Researcher: A loop phenylalanine stands out on our target, the Thoeris protein ThsB TIR-like domain-containing protein, with side chains from four strands of a 63-residue minibinder gathered around it.

The target sequence is MKRNVFYSFHFGKDVLRVQQIRNMGVIDGDEPVSPNHWEEIKRSEEGVKRWITENLKRKTCLVVLIGEETASRKWVKFEIMKAWELGIPVVGVRIHNLKCPNAGTGAYGLNPFDYVTLKRANGTVYSPRVYDPRADDAYGSIKANLPAWIETAIKECA

The starting binder is SKMRLRAFVYRTKKKYFVDLYDRDNDDLQIARKPKDKKTFTEKDLERKLRKLKRKYDLKIFRG

Co-folded model of the target and the binder:
């Protein structure tokens, strides 16, 4: 059974890498709200936060696709913190070794999870797993393992 | 004035899609067209892009 996930990624650096992952067909879709409603929602940061929150509630896992600039995205820390608060599992997958048609492989980026603190109900700190796919076959590694990496995150959140 | 969007245009299995991102919100993805497992032909895609260009301050990125 395919999981329905929320992908967090940097468009400018990584959209072609992310599209490869979406095309693998191992994860269900991530179809957000239409633009007609977006104009009202975007009027405030609180509106955008509420919209992100509602989209997260529809998903079983937040998958942070980590490239060169992913950790500097405006909303990435909010997405991570809110997912954890909602009880939604969080996992990172490095994507810099997926070859972009125009730019090849990318640079190793900062880990966005280093900039948040996530606590379990018992007060202990949880560090989401970050998987770094094989450099010599990042596509094959992700295609083969992404479902299992998501299932591990679900078990660890439970 | 017009909302500043980016359209990522791509093709998968001979079907065309448009993902929309808000350039004023760190390219947060806000939509995917067509909805509901419908498909675009190339002609449908060009018609959709013309409509989007009229409505929005649109930058297009082709995958």
């Amino acid at each position: 059974m395919k999981r329905n996930v929320f992908y967090s990624f940097h468009f400018g650096k990584d959209v072609l890498r992310v599209q490869q992952i979406r095309n693998m067909g191992v994860i269900d879709g991530d179809e957000p709200v239409s633009p007609n409603h977006w104009e009202e929602i975007k009027r405030s940061e609180e509106g955008v936060k509420r919209w992100i929150t509602e989209n997260l509630k529809r998903k079983t896992c937040l998958v942070v696709l980590i490239g060169e600039e992913t950790a500097s995205r405006k909303w990435v820390k909010f997405e991570i913190m809110k997912a954890w608060e909602l009880g939604i599992p969080v996992v990172g997958v490095r994507i810099h070794n997926l070859k972009c048609p125009n730019a090849g492989t990318g640079a190793y980026g900062l880990n966005p999870f280093d900039y948040v603190t996530l606590k379990r109900a018992n007060g202990t700190v949880y560090s989401p797993r970050v998987y770094d796919p094989r450099a010599d076959d990042a596509y094959g590694s992700i295609k083969a393992n992404l479902p299992a990496w998501i299932e591990t995150a679900i078990k660890e959140c439970a | 004035s017009k909302m500043r969007l980016r359209a990522f245009v791509y093709r998968t299995k001979k079907k065309y899609f448009v993902d929309l991102y808000d350039r004023d919100n760190d390219d947060l993805q806000i939509a995917r067209k067509p909805k509901d497992k419908k498909t675009f032909t190339e002609k449908d895609l060009e018609r959709k892009l013309r409509k989007l260009k009229r409505k929005y301050d649109l930058k297009i990125f082709r995958g």

What else forms the site?

Modeller: That is target Phe11, in a nonpolar patch with Phe9, Val15 and Leu16. The target offers another patch at Trp38, Trp51 and Ile52, and positive charges at Arg22, Lys42, Arg73 and Lys74. All structures and binding outcomes here are computed predictions, not measurements.

Researcher: The first step changes binder aspartate 27 to tyrosine, glutamine 29 to tyrosine and tyrosine 56 to aspartate. Does that favour binding?

Modeller: It strongly disfavours predicted binding, so the starting design remains the current lead. There, third-strand Asp27 rests on target Phe11, Gln29 hydrogen-bonds to target Arg22, and loop residue Tyr56 lies against target Pro35. The variant cannot be placed reliably, so its contacts are unknown.

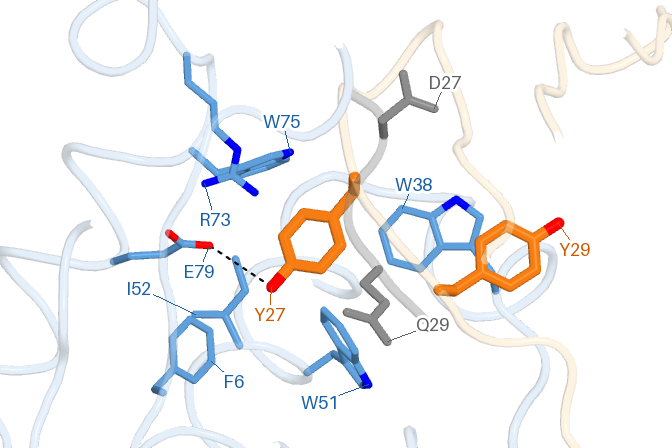
Aspartate 27 to tyrosine and glutamine 29 to tyrosine, with old side chains gray, new ones orange, and target residues including Trp38, Trp51 and Trp75 blue. Each close-up shows one of several predicted models, with close polar atoms joined by dashes; the text counts only contacts that most of the models share.

Researcher: After leucine 20 to glutamate, aspartate 26 to proline and isoleucine 30 to proline, does the binder attach better?

Modeller: No, it is predicted to attach far less well, with no dependable pose. Second-strand Leu20 and third-strand Ile30 normally cover target Pro35, while loop residue Asp26 pairs with target Arg73. Proline may disrupt the strand, though no substitution is isolated.

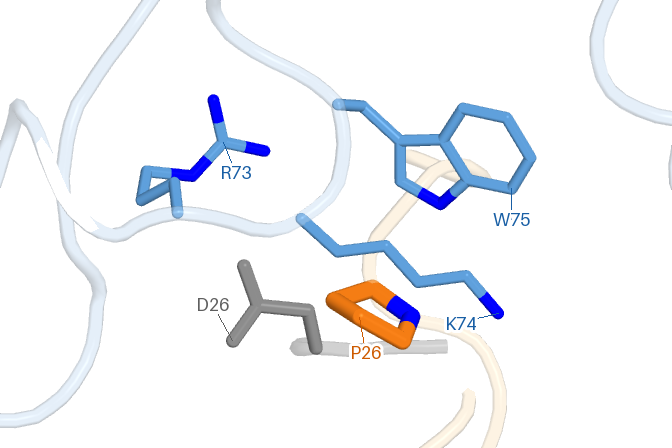
Aspartate 26 to proline, overlaid on the earlier pose, with target Arg73, Lys74 and Trp75.

Researcher: What is your verdict on tyrosine 21 to phenylalanine, glutamine 29 to tyrosine and phenylalanine 61 to lysine?

Modeller: Favourable; predicted binding rises greatly, and all three carry forward into the current lead. Second-strand Phe21 keeps target Phe9 and Phe11 as partners, and shedding the hydroxyl may suit those nonpolar rings. Tyr29 stays on target Pro32 but loses the hydrogen bond to target Arg22. Fourth-strand Lys61 still meets target Phe11, Val15 and Leu16, plausibly through its hydrocarbon stem. Elsewhere, binder Leu28 gains target Trp75, Ile30 trades target Pro35 for Trp51, and Asp24 pairs with target Lys42. The credit belongs to the set.

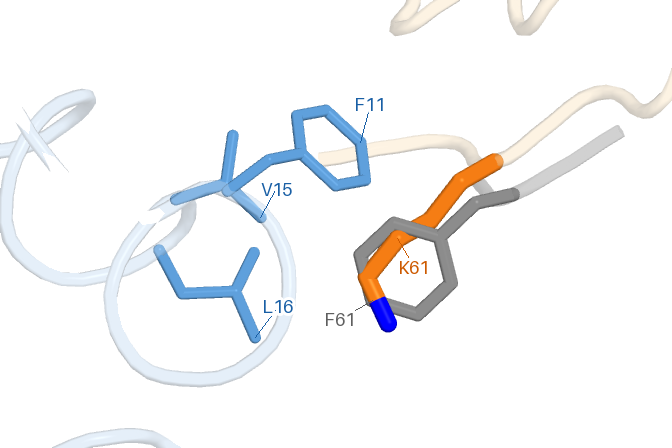
Phenylalanine 61 to lysine, with target Phe11, Val15 and Leu16.

Researcher: What would you expect from arginine 6 to methionine, aspartate 19 to isoleucine and aspartate 26 to proline?

Modeller: Expect much weaker binding, with no clear placement. In the current lead, first-strand Arg6 touches target Phe11, second-strand Asp19 forms a salt bridge with target Arg22, and Asp26 hydrogen-bonds to the backbone of target Lys74. Removing both carboxylates probably costs those polar links.

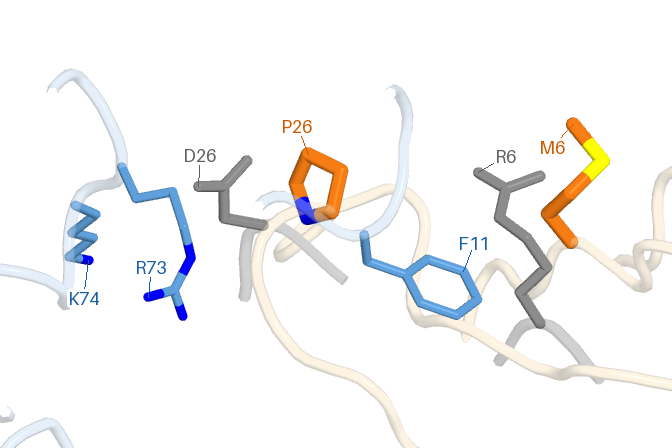
Aspartate 26 to proline and arginine 6 to methionine, with target Phe11, Arg73 and Lys74.

Researcher: Would a variant with phenylalanine 8 to leucine, tyrosine 29 to glutamate and lysine 35 to isoleucine beat the current lead?

Modeller: Probably not; it is predicted to fall short. First-strand Phe8 spans target Phe11, Val15, Leu16 and Gln19, whereas the smaller leucine reaches only the last. Glu29 leaves target Pro32 and pairs with target Arg22, but sits near the like charge of target Asp30, while binder Asp19 loses its bridge. Loop position 35 lets go of target Ser34. The new salt bridge seems merely to replace an old one as packing shrinks.

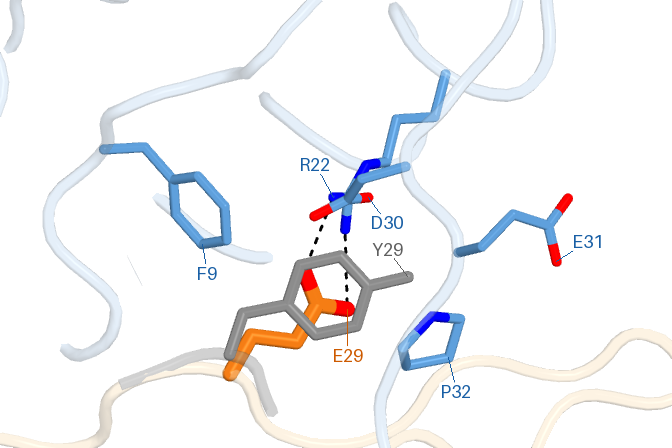
Tyrosine 29 to glutamate, with target Arg22, Asp30 and Pro32.

Researcher: Do tyrosine 10 to phenylalanine, leucine 28 to isoleucine and lysine 37 to glutamate favour binding?

Modeller: They heavily disfavour it in the prediction. Without its hydroxyl, first-strand position 10 loses a hydrogen bond to target Arg22. Third-strand Ile28 retains target Trp38, Trp51 and Ile52 but misses Trp75. Reversing the charge at loop position 37 removes a salt bridge to target Asp28. Any of these losses could contribute.

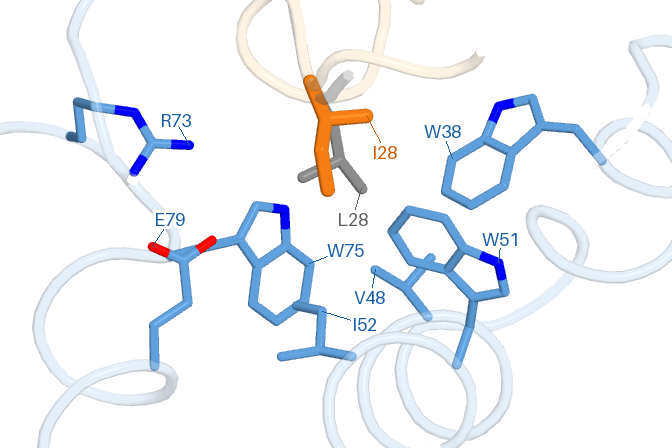
Leucine 28 to isoleucine, with target Trp38, Trp51, Ile52 and Trp75.

Researcher: Does the binder attach better after arginine 6 to proline, phenylalanine 21 to tryptophan and leucine 28 to glutamate?

Modeller: No, modelled attachment is far poorer, and the pose is uncertain. Glutamate would put a charge where Leu28 nestles among the target's tryptophans. Proline could also distort the first strand beside target Phe11, where position 21 adds bulk.

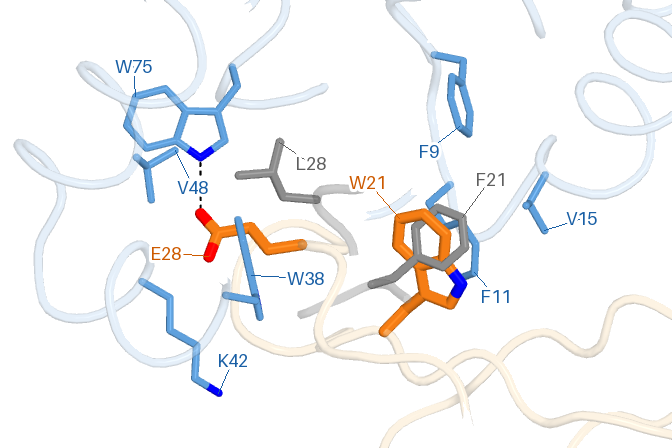
Leucine 28 to glutamate and phenylalanine 21 to tryptophan, with target Phe9, Phe11 and Trp38.

Researcher: How do you judge phenylalanine 8 to asparagine, aspartate 19 to methionine and leucine 28 to tyrosine?

Modeller: Unfavourable; computed binding drops sharply, and no convincing complex emerges. Asparagine lacks the broad nonpolar face of Phe8, methionine cannot form a salt bridge with target Arg22, and tyrosine may be too large for the space Leu28 fills.

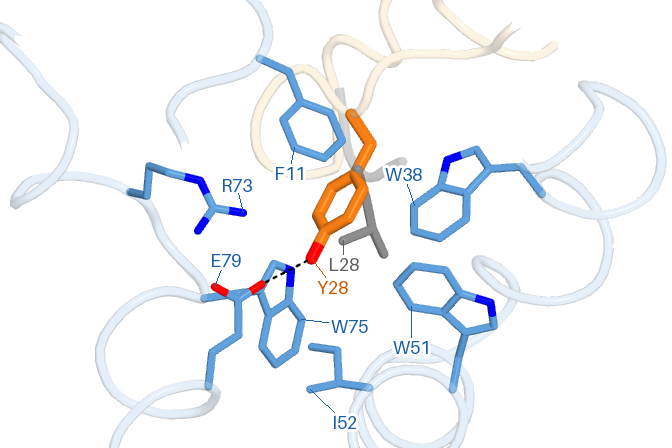
Leucine 28 to tyrosine, with target Trp38, Trp51 and Ile52.

Researcher: What should I expect from aspartate 19 to serine, aspartate 26 to tyrosine and arginine 32 to isoleucine?

Modeller: Expect far weaker binding, without a trustworthy pose. Third-strand Arg32 lies against target Glu31 and near target Arg22. Removing its charge might ease repulsion, but any benefit appears outweighed, perhaps by losing the aspartates that hold target Arg22 and Lys74.

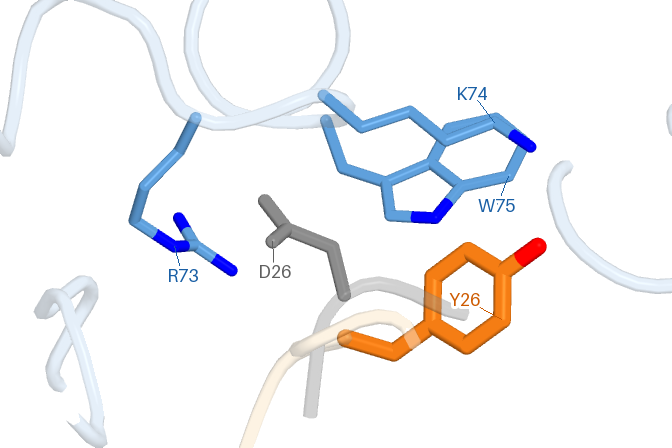
Aspartate 26 to tyrosine, overlaid on the earlier pose, with target Arg73, Lys74 and Trp75.

Researcher: If built with phenylalanine 8 to leucine, tyrosine 29 to lysine and isoleucine 30 to threonine, would the binder surpass the current lead?

Modeller: Probably not; it is predicted to trail badly, its placement unresolved. All three original side chains provide packing: Phe8 around target Phe11, Tyr29 on target Pro32, and Ile30 on target Trp38 and Trp51. Smaller or more polar replacements may weaken both patches at once.

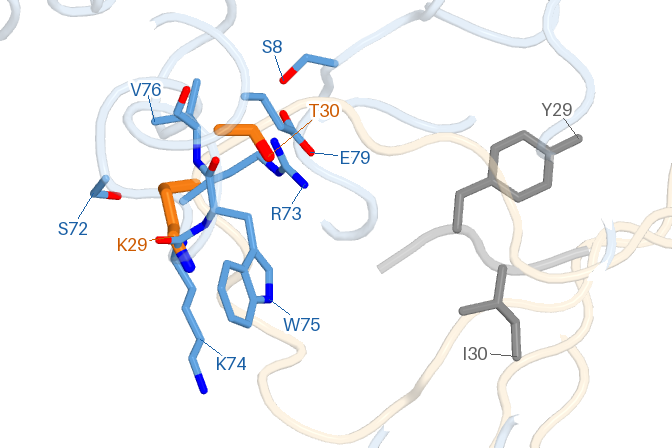
Tyrosine 29 to lysine and isoleucine 30 to threonine, overlaid on the earlier pose, with target Arg73, Lys74 and Trp75.

Researcher: Is binding favoured by aspartate 26 to histidine, leucine 28 to asparagine and glycine 63 to aspartate?

Modeller: It is strongly disfavoured in the prediction, which settles on no firm pose. Terminal Gly63 only grazes target Leu16, so I suspect the others more. Asparagine is a polar substitute for leucine among tryptophans, and histidine may not preserve the bond to the backbone of target Lys74.

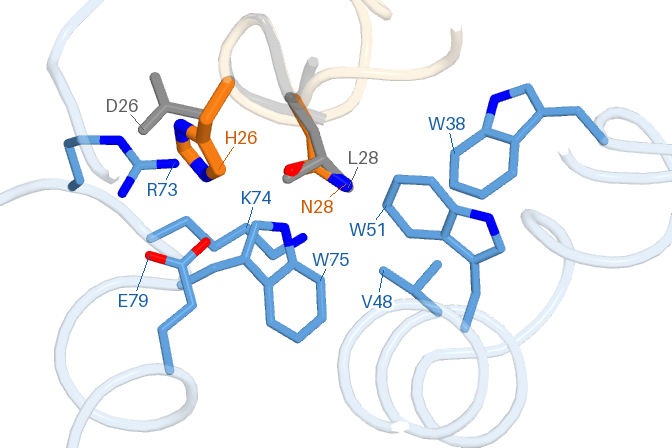
Leucine 28 to asparagine and aspartate 26 to histidine, overlaid on the earlier pose, with target Trp38, Trp51 and Lys74.

Researcher: With arginine 6 to glutamine, aspartate 27 to tyrosine and arginine 62 to tryptophan, does it attach better?

Modeller: Yes, it is predicted to attach better, and becomes the current lead. Gln6 and Tyr27 touch target Phe11 as their predecessors do, while fourth-strand position 62 has no lasting contact either way. Binder Asp24 loses its bridge to target Lys42. Tyrosine may suit an aromatic neighbour better than aspartate does, but the contacts do not explain the gain. Both tyrosines from the first step are now included, which casts suspicion on tyrosine 56 to aspartate there, although the surrounding sequence differs.

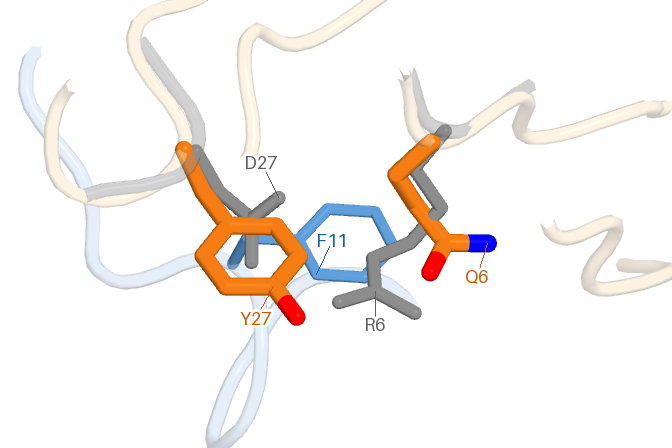
Arginine 6 to glutamine and aspartate 27 to tyrosine, with target Phe11.

Researcher: What verdict goes to methionine 3 to glutamine, glutamine 6 to tyrosine and tyrosine 29 to glutamine?

Modeller: Unfavourable; predicted binding falls steeply, leaving the new contacts unknown. Loop residue Met3 lies across target Trp38, Glu39 and Lys42, and Tyr29 covers target Glu31 and Pro32. Polar glutamines may fill those places poorly. The effect of another ring beside target Phe11 cannot be separated out.

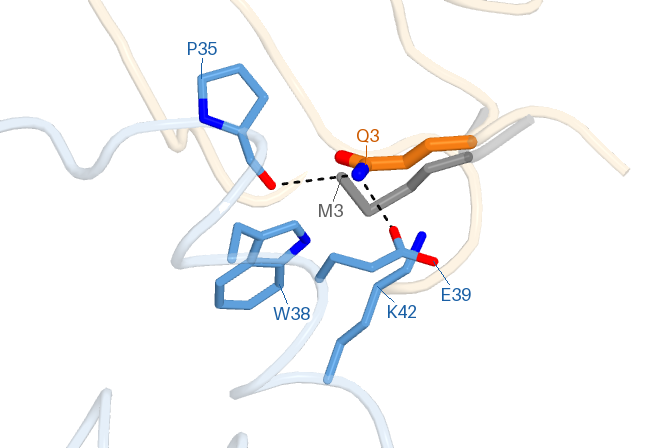
Methionine 3 to glutamine, with target Trp38, Glu39 and Lys42.

Researcher: What would follow from methionine 3 to arginine, tyrosine 10 to asparagine and aspartate 19 to serine?

Modeller: Expect much weaker binding, with no reliable arrangement. Arginine would bring positive charge near target Lys42, asparagine may not reach target Gln19 as Tyr10 does, and serine gives up the charge that pairs with target Arg22.

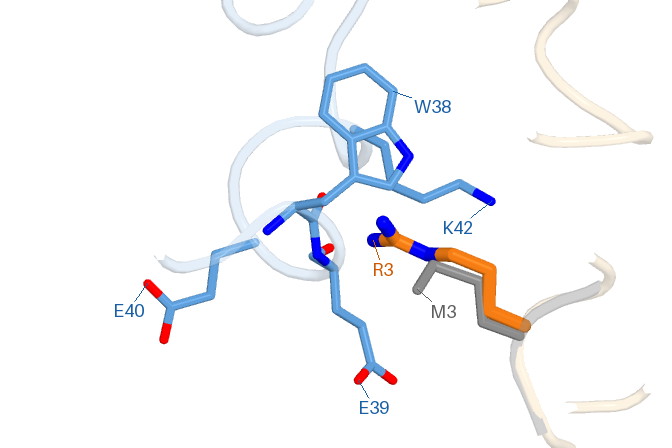
Methionine 3 to arginine, overlaid on the earlier pose, with target Trp38, Glu39 and Lys42.

Researcher: Would threonine 12 to asparagine, phenylalanine 21 to tyrosine and leucine 28 to valine beat the current lead?

Modeller: Probably not; the prediction puts it far behind and cannot position it securely. First-strand Thr12 has no stable contact to lose. Valine may be too short for the patch around target Trp38, and Tyr21 restores a hydroxyl beside target Phe9 and Phe11, though the starting design accommodates that.

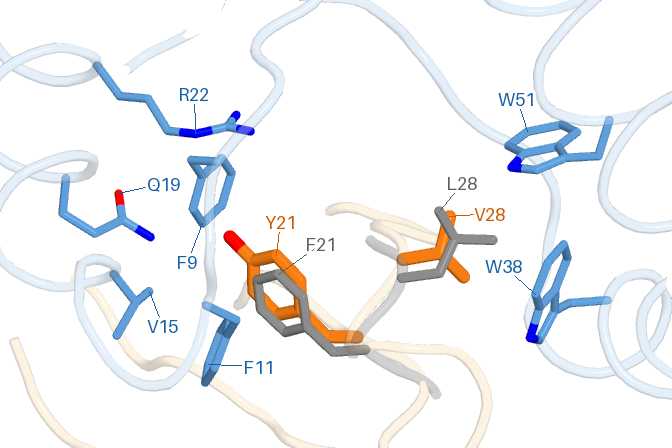
Leucine 28 to valine and phenylalanine 21 to tyrosine, with target Phe9, Phe11, Trp38 and Trp51.

Researcher: Do tyrosine 10 to glutamate, aspartate 24 to histidine and alanine 31 to leucine favour binding?

Modeller: They greatly disfavour modelled binding. Glu10 exchanges packing on target Gln19 for a hydrogen bond to target Asn23, loop position 24 loses its faint touch on target Lys42, and third-strand Leu31 brushes target Val33 instead of Pro32 and Ser34. The binder shifts, pulling Phe8 off target Phe11 and Asp26 off target Lys74, which may outweigh the contacts it gains.

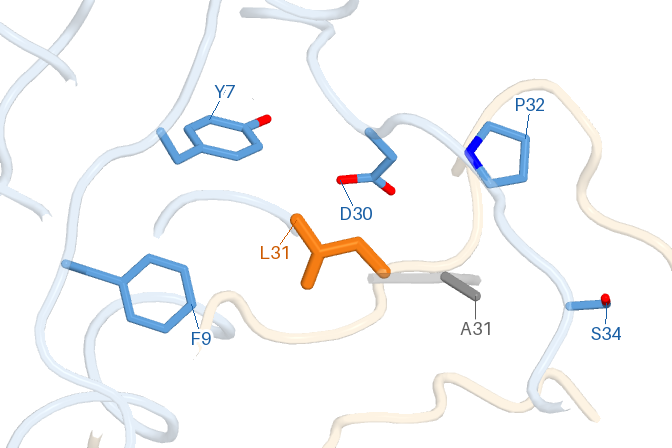
Alanine 31 to leucine, with target Asp30, Pro32 and Ser34.

Researcher: Is attachment better after aspartate 19 to glutamate, phenylalanine 21 to lysine and lysine 35 to leucine?

Modeller: No, it is predicted to be far worse, with no credible pose. Lysine replaces the ring against target Phe9 and Phe11 with a flexible, charged chain, and the longer glutamate may misalign the bridge to target Arg22. Lys35 only skims target Ser34, so probably matters less.

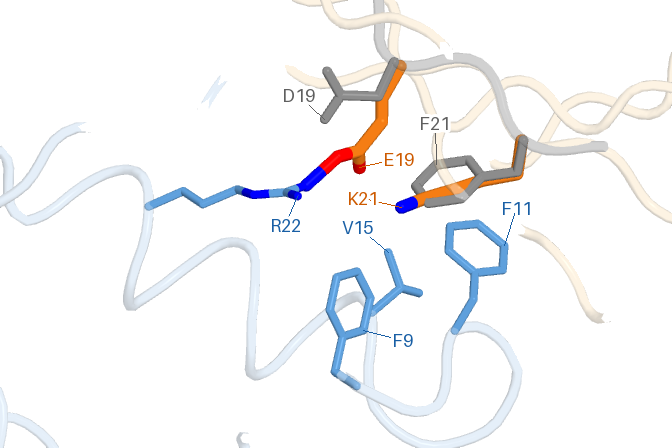
Phenylalanine 21 to lysine and aspartate 19 to glutamate, with target Phe9, Phe11 and Arg22.

Researcher: What is the verdict on phenylalanine 8 to isoleucine, tyrosine 10 to phenylalanine and phenylalanine 21 to tryptophan?

Modeller: Unfavourable; computed binding goes down a long way. Ile8 keeps target Phe11 and Val15 but loses Leu16 and Gln19, and Phe10 scarcely reaches target Gln19. Trp21 adds target Val15, yet binder Tyr29 leaves target Pro32 and Lys37 loses its hydrogen bond to target Asp28. Shape seems to matter even when side chains stay hydrophobic.

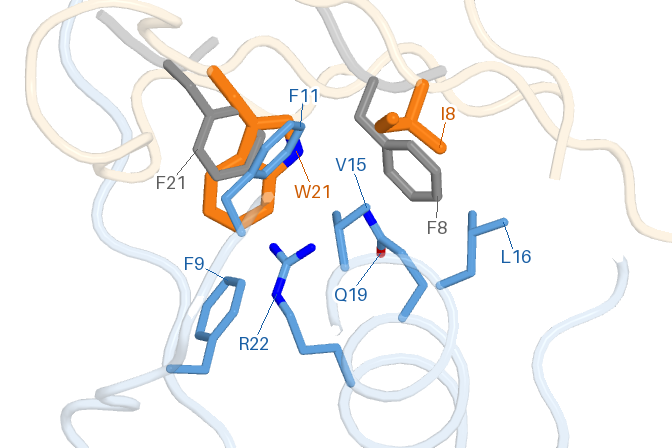
Phenylalanine 8 to isoleucine and phenylalanine 21 to tryptophan, with target Phe9, Phe11, Val15 and Leu16.

Researcher: Which design is best overall?

Modeller: The one from the twelfth step, predicted to bind far better than the start, with a confidently modelled interface. It carries Gln6, Phe21, Tyr27, Tyr29, Lys61 and Trp62.

Its sequence is SKMRLQAFVYRTKKKYFVDLFDRDNDYLYIARKPKDKKTFTEKDLERKLRKLKRKYDLKIKWG

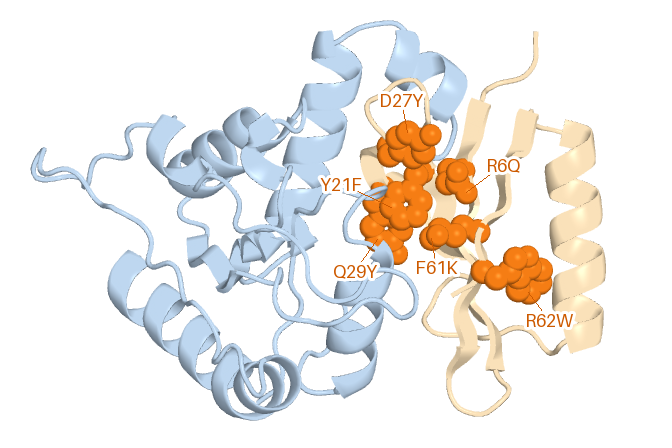
The final complex, with the target pale blue, the binder pale orange and side chains that differ from the start as orange spheres.

Researcher: What does this target want from a binder?

Modeller: The predictions favour close packing on both nonpolar patches, though grouped substitutions make each preference an inference. Around target Phe11, they favour phenylalanines at binder positions 8 and 21, supported by Gln6, Tyr27 and Lys61. Around target Trp38, they favour the nonpolar chains of binder Met3, Leu28 and Ile30. Binder tyrosines at 10 and 29 cover target Gln19 and Pro32.

The favoured polar links join binder Asp19 to target Arg22, Asp26 to the backbone of target Lys74, and Lys37 to target Asp28. Binder Asp22, never varied, holds target Trp38 and Lys42.

The predictions argue against strand prolines, shrinking binder Phe8, reshaping Leu28, putting polar or charged groups at positions 3, 21, 28 or 30, and giving up Asp19 or Asp26.